# Swapping side chains on a minibinder for methyl-coenzyme M reductase operon protein D

The target is methyl-coenzyme M reductase operon protein D from Methanococcus vannielii. Its binding site consists mostly of loops, with some strand residues, and mixes charged, polar and aromatic side chains.

Target sequence: MIELEVFPHRYLKAETTENFLNSAYSFSTVERVVIHGESLPKKVGYGPAKGSPVNHSEKKEITVKGVPVELNLQVGRLWVLLKDESEIEKIDELCKELFPFGYRLTKGKFLRDTPTVSDFIKYGESAVENIDPKLLSATDPRSKFQNSVKMIPKSENSTE

The starting binder, a helical protein of 87 residues: GNMELLREAYRLFRIAERAEEGEIRVSQEEYLAIADRIIDIFYELAYRGGASLGLRARKYHRQLLRFLYYGDRDSAEELRRNLAAEQ

In silico complex, binder last:
Amino acid sequence: MIELEVFPHRYLKAETTENFLNSAYSFSTVERVVIHGESLPKKVGYGPAKGSPVNHSEKKEITVKGVPVELNLQVGRLWVLLKDESEIEKIDELCKELFPFGYRLTKGKFLRDTPTVSDFIKYGESAVENIDPKLLSATDPRSKFQNSVKMIPKSENSTE
Amino acid sequence: GNMELLREAYRLFRIAERAEEGEIRVSQEEYLAIADRIIDIFYELAYRGGASLGLRARKYHRQLLRFLYYGDRDSAEELRRNLAAEQ
Repeated sequence: MIELEVFPHRYLKAETTENFLNSAYSFSTVERVVIHGESLPKKVGYGPAKGSPVNHSEKKEITVKGVPVELNLQVGRLWVLLKDESEIEKIDELCKELFPFGYRLTKGKFLRDTPTVSDFIKYGESAVENIDPKLLSATDPRSKFQNSVKMIPKSENSTE
Repeated sequence: GNMELLREAYRLFRIAERAEEGEIRVSQEEYLAIADRIIDIFYELAYRGGASLGLRARKYHRQLLRFLYYGDRDSAEELRRNLAAEQ
């Protein structure tokens, strides 16, 4: 398994995220994509507008391979899990097409598969000991804000 | 231009801070309009800015959302200082 970080030099519009996800999931080696960014909650949690709906322009629904996905974060980077290295150049070509403003594509270790001390504090020992590793990779142990990470399942194999 | 947007964002952010602290009164609708305008300014600067300003605007946008949506005072203090430095 190979991991890529896609770091576009601008925040992504929802349409751009949608296009990336649909194209990436058309490649045979793409196993999973995780998006990371700033949380867009359903309601304002503090101040004079507490309780009002959040109307951020990028808080909306997209469609990935026919499956509706709610974007509840403003996408700043994506992590792509590949079965092997054979399609890395296709991912790079996709980035060149969708991110004319620039991007960085990096091979490395980005998706976590082991619990940390922060996970035990955040979720409790019992939950961490029984967690599905895929759910662990869809969490950000360093963020104090909810919804900063979201796993986008492969549509035809979304049960995995 | 970009400097005009930064000046407007700073002015509006100071209004939002004072409203949140109770120093001035604004209606909920007025506060949301102010908040939405600042968010739009930083989104535009983050999207259209050059390498340096674009990255700074990404940080300012993050700090603003954390203040507006979650009441994070540390983010608000950092953003105030950063916007003042842009003037």

The binder meets the site mainly through helices 2 and 3. All structures and outcomes here are computed, not measured, so any effect on binding is at best a plausible prediction. Each candidate is made from the best design so far and compared with it.

## Q28H

What happens when histidine replaces Gln28 in binder helix 2?

The candidate ranks about the same, and the starting design stays. Gln28 rests against target Ala49 and hydrogen-bonds to target Ser52. The new complex cannot be modelled reliably, so what histidine touches is unknown.

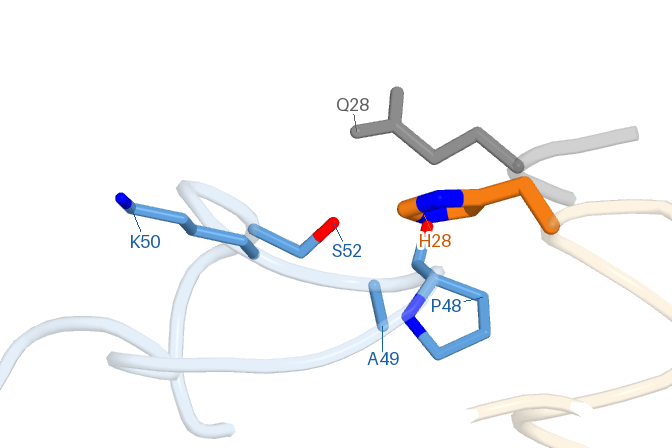
Q28H is shown with the old side chain in gray, the new one in orange, and target Pro48, Ala49, Lys50 and Ser52 in blue. In every panel, a dashed line is a polar contact in that particular model; a bond that most other predictions lack is treated as absent in the text.

## Y43N

How does the binder fare with asparagine for Tyr43 in helix 2?

Its rank is essentially unchanged, and the swap is dropped. Tyrosine lies against target Lys13 and Glu58, hydrogen-bonding to the latter, while the shorter asparagine meets target Arg10. Elsewhere, hydrogen bonds to Arg10 disappear and others form to the backbone of target Gly47 and Ala49, so gains may offset losses.

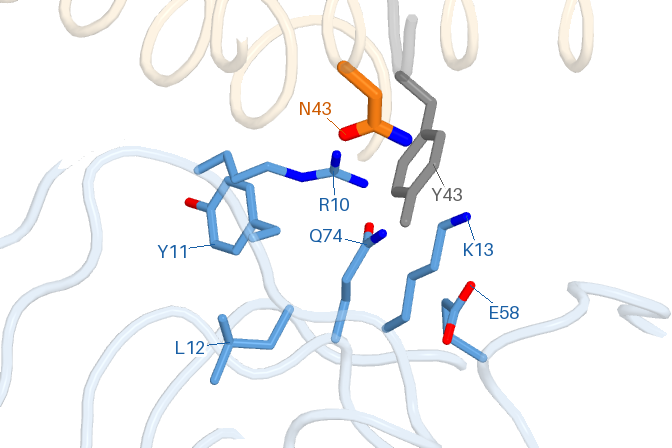
Y43N is shown with target Arg10, Tyr11, Leu12, Lys13, Glu58 and Gln74.

## L32A/Y47Q

What follows from changing Leu32 to alanine and Tyr47 to glutamine in binder helix 2?

The pair ranks worse and is set aside. Leu32 touches target Ala49 and Ser52, while Tyr47 touches target Lys13 and hydrogen-bonds through its backbone to target Arg10. Losing nonpolar surface may be the cost, but the new pose is uncertain and neither swap is isolated.

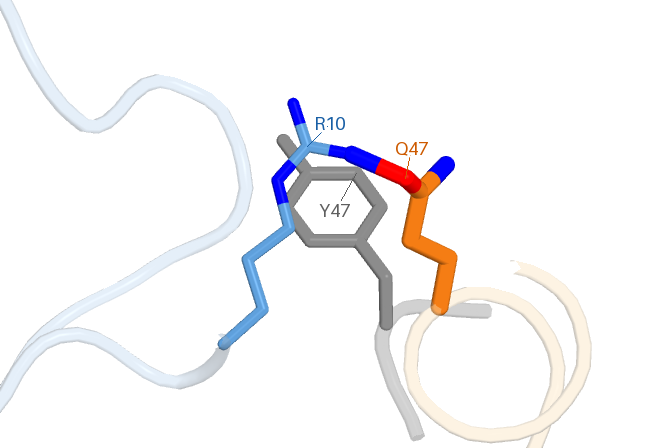
Y47Q is shown near target Arg10, with the old binder laid onto the new pose.

## D36Q

What does glutamine do in place of Asp36 in binder helix 2?

This candidate ranks far better and becomes the best design so far. Neither side chain holds a steady target contact here. Elsewhere, binder Tyr43 and Ala46 settle against target Arg10, and binder Tyr47 against target Phe101, while backbone hydrogen bonds to Arg10 are lost. Removing a negative charge may let the helix sit differently, though no direct contact explains the gain.

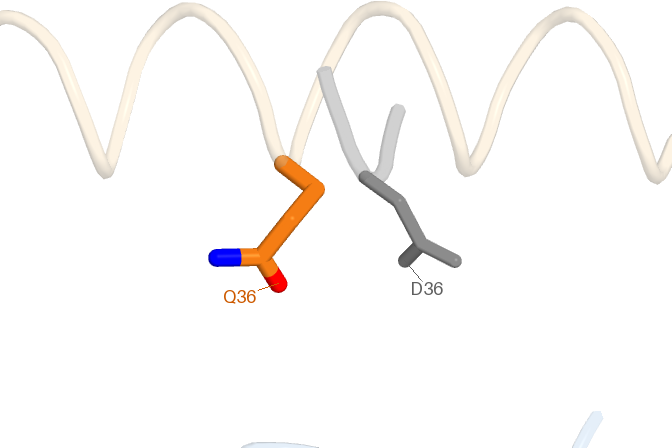
D36Q is shown with no target residue close enough to draw.

## Q28A/Y47N

How do alanine for Gln28 and asparagine for Tyr47 work together in binder helix 2?

They rank worse, and neither is kept. Ala28 still touches target Ala49 but lacks the hydrogen bond to target Ser52. Asn47 makes a backbone hydrogen bond to target Arg10, giving up the ring's packing against Arg10 and target Phe101. Either loss could matter.

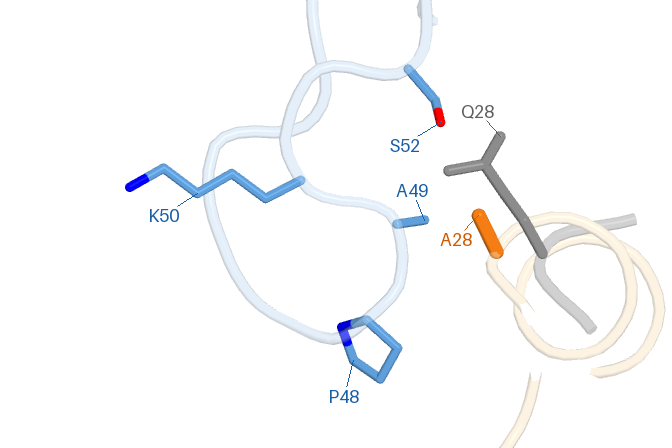
Q28A is shown with target Pro48, Ala49, Lys50 and Ser52.

## E4A/R62K

What if binder Glu4 in helix 1 becomes alanine and Arg62 in helix 3 becomes lysine?

The result ranks far worse and is discarded. Position 4 has no steady target contact either way. Arg62 lies against target Tyr11 and Glu38, whereas lysine keeps only Glu38, and binder Tyr43 loses its hydrogen bond to target Gln74. Arginine's flat guanidinium group may suit the aromatic neighbor, although this pair alone cannot assign the loss.

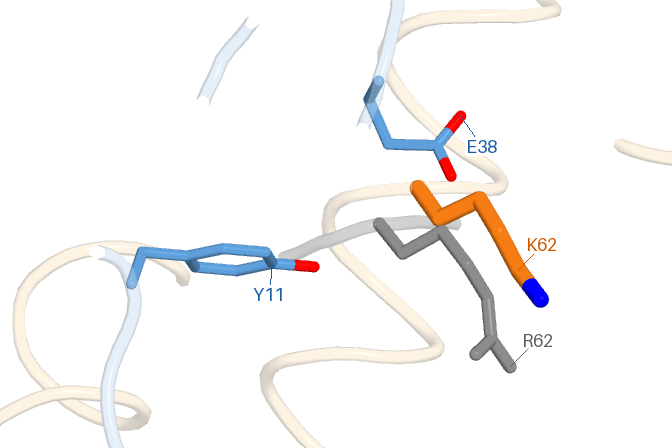
R62K is shown with target Tyr11 and Glu38.

## E20R

What comes of reversing the charge of Glu20 in binder helix 1 with arginine?

It ranks far worse, so glutamate stays. Both residues touch target Tyr46, which leaves the drop unexplained locally. Farther away, binder Tyr43 trades target Arg10 and Gln74 for Lys13 and His56, suggesting an unfavorable shift of the interface.

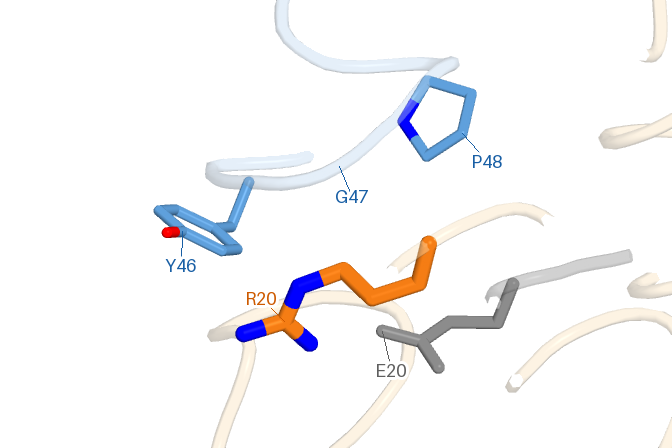
E20R is shown with target Tyr46, Gly47 and Pro48.

## L55S/R73V

Where does the binder land with serine for Leu55 in helix 3 and valine for Arg73 in helix 4?

The candidate ranks far worse and goes no further. Leu55 contacts target His9, and Arg73 hydrogen-bonds to target Tyr46. Serine offers little nonpolar surface and valine's side chain cannot hydrogen-bond, so both contacts may suffer, but there is no dependable pose to check.

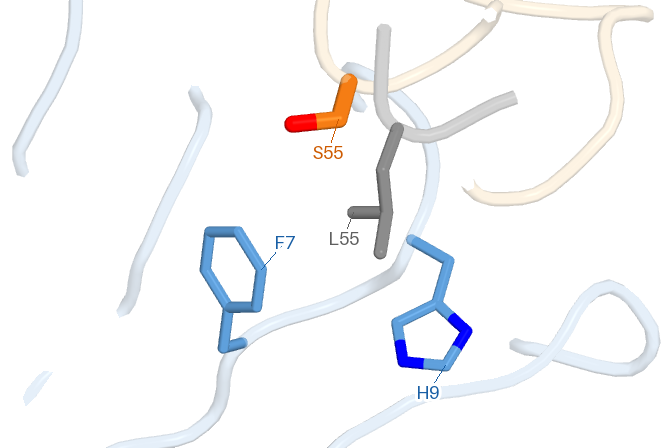
L55S is shown with target Phe7 and His9.

## G71Y

What happens when tyrosine replaces Gly71 in a binder loop?

Tyrosine ranks far worse, and glycine remains. Gly71 only grazes target Tyr46, and the new binder's placement is uncertain. The turn may need backbone angles that glycine adopts easily, or it may lack room for a ring.

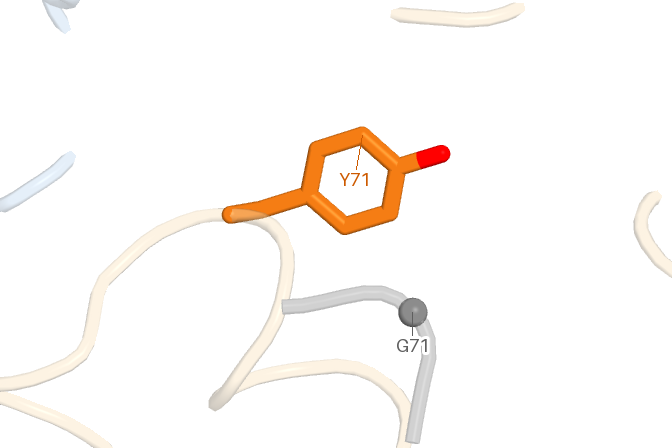
G71Y is shown with the old binder laid onto the new pose and no target residue close enough to draw.

## L68V

How does shortening Leu68 to valine in binder helix 3 turn out?

The swap ranks better and is carried forward. Both side chains merely brush target Val44 and Tyr46. Binder Glu20 regains contact with target Pro48 and binder Gln28 hydrogen-bonds to the backbone of target Lys50, while binder Tyr31 leaves target Ala49. The smaller residue may help indirectly, by changing the fit against this target loop.

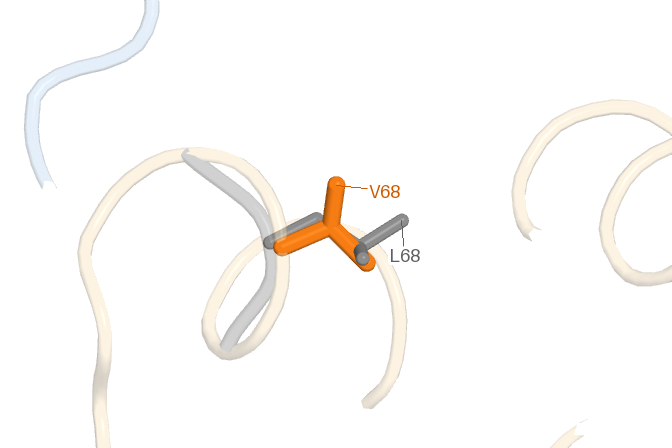
L68V is shown with no target residue near enough to include.

## E20F/Q28P

What do phenylalanine for Glu20 in binder helix 1 and proline for Gln28 in helix 2 bring?

Together they rank better, and both join the best design so far. Phe20 lies along target Tyr46, Gly47 and Pro48, adding Gly47 to glutamate's contacts. Pro28 keeps target Ala49 but gives up hydrogen bonds to target Lys50 and Ser52. This largely nonpolar stretch plausibly suits both rings, and proline is often tolerated near a helix's start, but the credit cannot be divided.

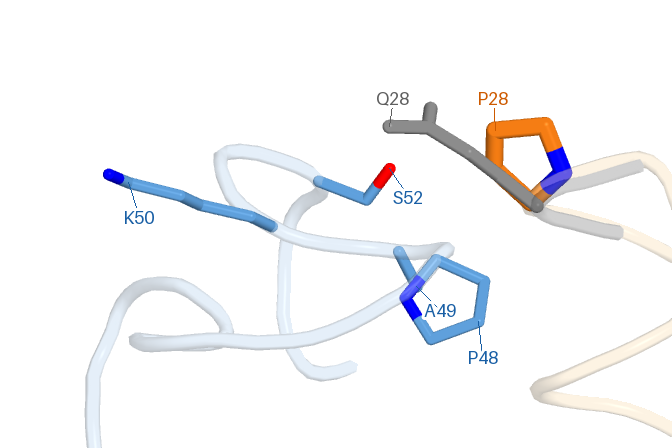
Q28P is shown with target Pro48, Ala49, Lys50 and Ser52.

## R81E

What is the effect of turning Arg81 in binder helix 4 into glutamate?

The ranking holds about level, and arginine stays. Neither residue has a lasting contact with the target, which probably explains why the charge reversal is tolerated.

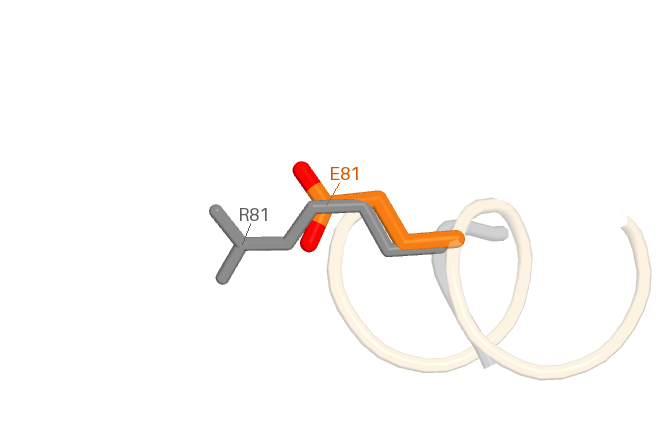
R81E is shown with no target residue close enough to draw.

## G54A

How does alanine compare with Gly54 in binder helix 3?

The two rank about equally, so the best design so far stands. Glycine skims target His9, and alanine skims target Phe101 too. Binder Leu32 and Leu55 pick up target Asn55 and Phe7, respectively, apparently to little effect.

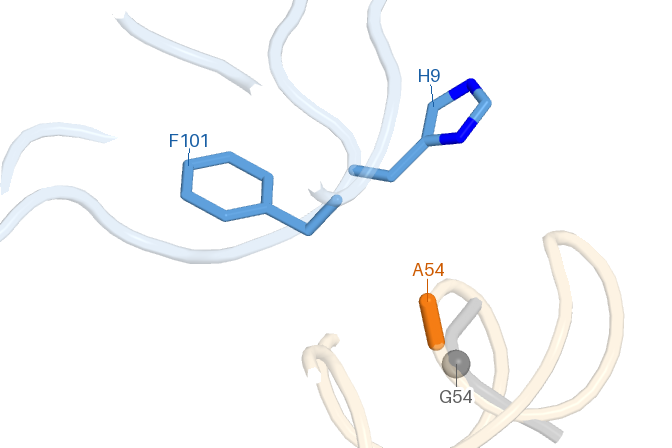
G54A is shown with target His9 and Phe101.

## E4A

What does alanine for Glu4 in binder helix 1 do alone?

It ranks about the same and is not retained. Position 4 still holds no steady target contact, although binder Tyr70 gains a hydrogen bond to the backbone of target Lys144. This points to R62K as the likely cause of the E4A/R62K loss, with the caveat that the surrounding design has since changed.

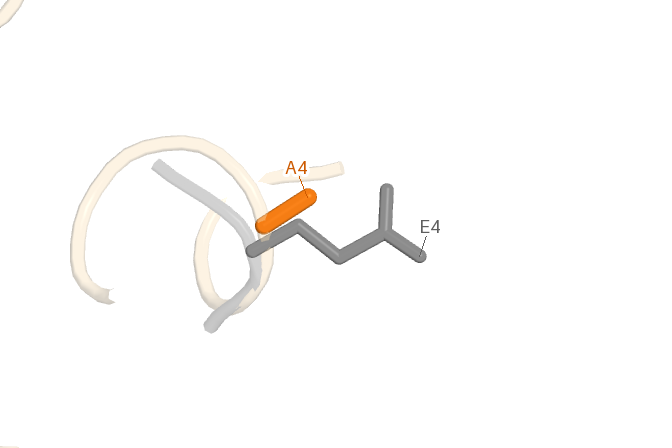
E4A is shown with no target residue near enough to include.

## Q36E

What if Gln36 in binder helix 2 becomes glutamate?

Glutamate ranks worse, so glutamine is kept. By now Gln36 hydrogen-bonds to the backbone and side chain of target Ser57. Glutamate finds no steady partner, and binder Leu32 loses target Val44. Since aspartate also ranks below glutamine, the position seems to favor a neutral hydrogen-bond donor, with length alone insufficient.

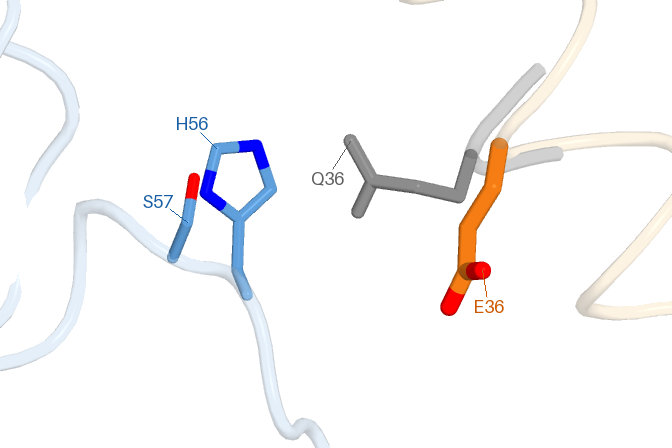
Q36E is shown with target His56 and Ser57.

## Y47D/G54A

How does the binder fare with aspartate for Tyr47 in helix 2 and alanine for Gly54 in helix 3?

It ranks better, and both swaps are carried forward. Tyr47 rests against target Arg10, Pro100 and Phe101, whereas Asp47 keeps only Arg10 and forms a salt bridge with it. Ala54 lightly touches target His9 and Phe101, and binder His61 gains a hydrogen bond to target His56. Because G54A alone changes little, the new charge pair is the likelier cause, though the swaps may cooperate.

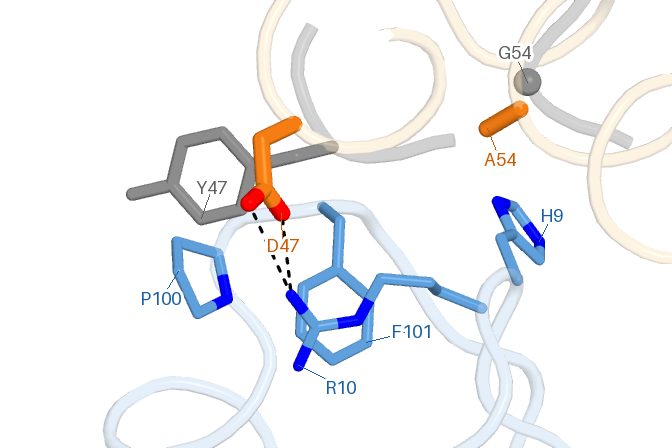
Y47D/G54A is shown with target His9, Arg10, Pro100 and Phe101.

## Y43F

What follows when Tyr43 in binder helix 2 becomes phenylalanine?

The rank hardly moves, and tyrosine stays. Lacking the hydroxyl, the ring loses its hydrogen bond to target Gln74. It still meets target Arg10, Lys13 and Glu58, and exchanges target His56 for Tyr11, so that bond appears dispensable.

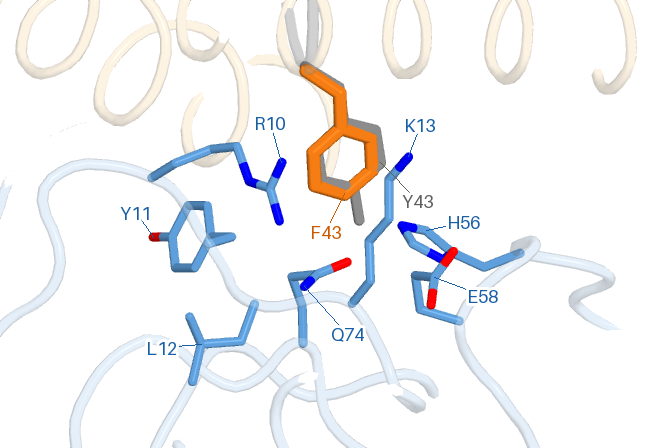
Y43F is shown with target Arg10, Tyr11, Lys13, His56, Glu58 and Gln74.

## The best design and what the target favors

The best design overall carries E20F/Q28P/D36Q/Y47D/G54A/L68V. It ranks far better than the start, and its interface is predicted with confidence.

Its sequence: GNMELLREAYRLFRIAERAFEGEIRVSPEEYLAIAQRIIDIFYELADRGGASLALRARKYHRQLLRFVYYGDRDSAEELRRNLAAEQ

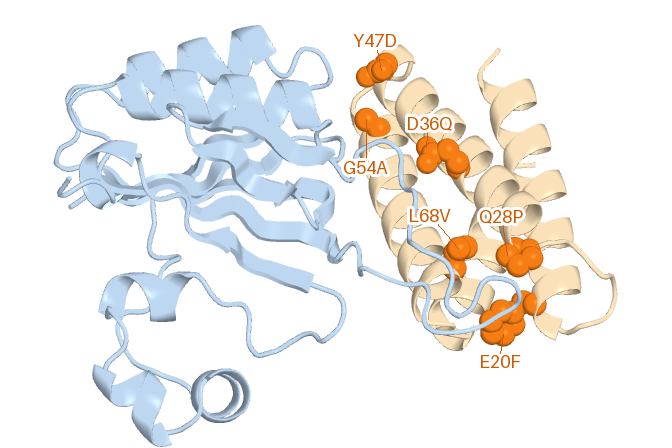
The final complex is shown with the target in pale blue, the binder in pale orange, and side chains that differ from the start as orange spheres.

On binder helix 2, the predictions favor a neutral amide at position 36, facing target Ser57, and an acid at 47, facing target Arg10. They favor Phe20 and Pro28, as a pair, against the target loop from Tyr46 to Ala49, with nonpolar Leu32 nearby and valine over leucine at binder position 68. Binder position 43 is well connected but tolerant, and the single swaps at 4, 54 and 81 matter little.

Helix 3 carries much of the remaining modelled interface. Binder Arg62 spans target Tyr11 and Glu38 and seems preferable to lysine. Binder Arg58, His61, Tyr69 and Tyr70 supply packing and hydrogen bonds, and binder Arg66 pairs with target Glu38, though no candidate tests these residues.

The predictions disfavor an acid at binder position 36, arginine at 20 and tyrosine in place of Gly71. They also disfavor L32A/Y47Q, Q28A/Y47N and especially L55S/R73V, without showing which swap in each pair is responsible.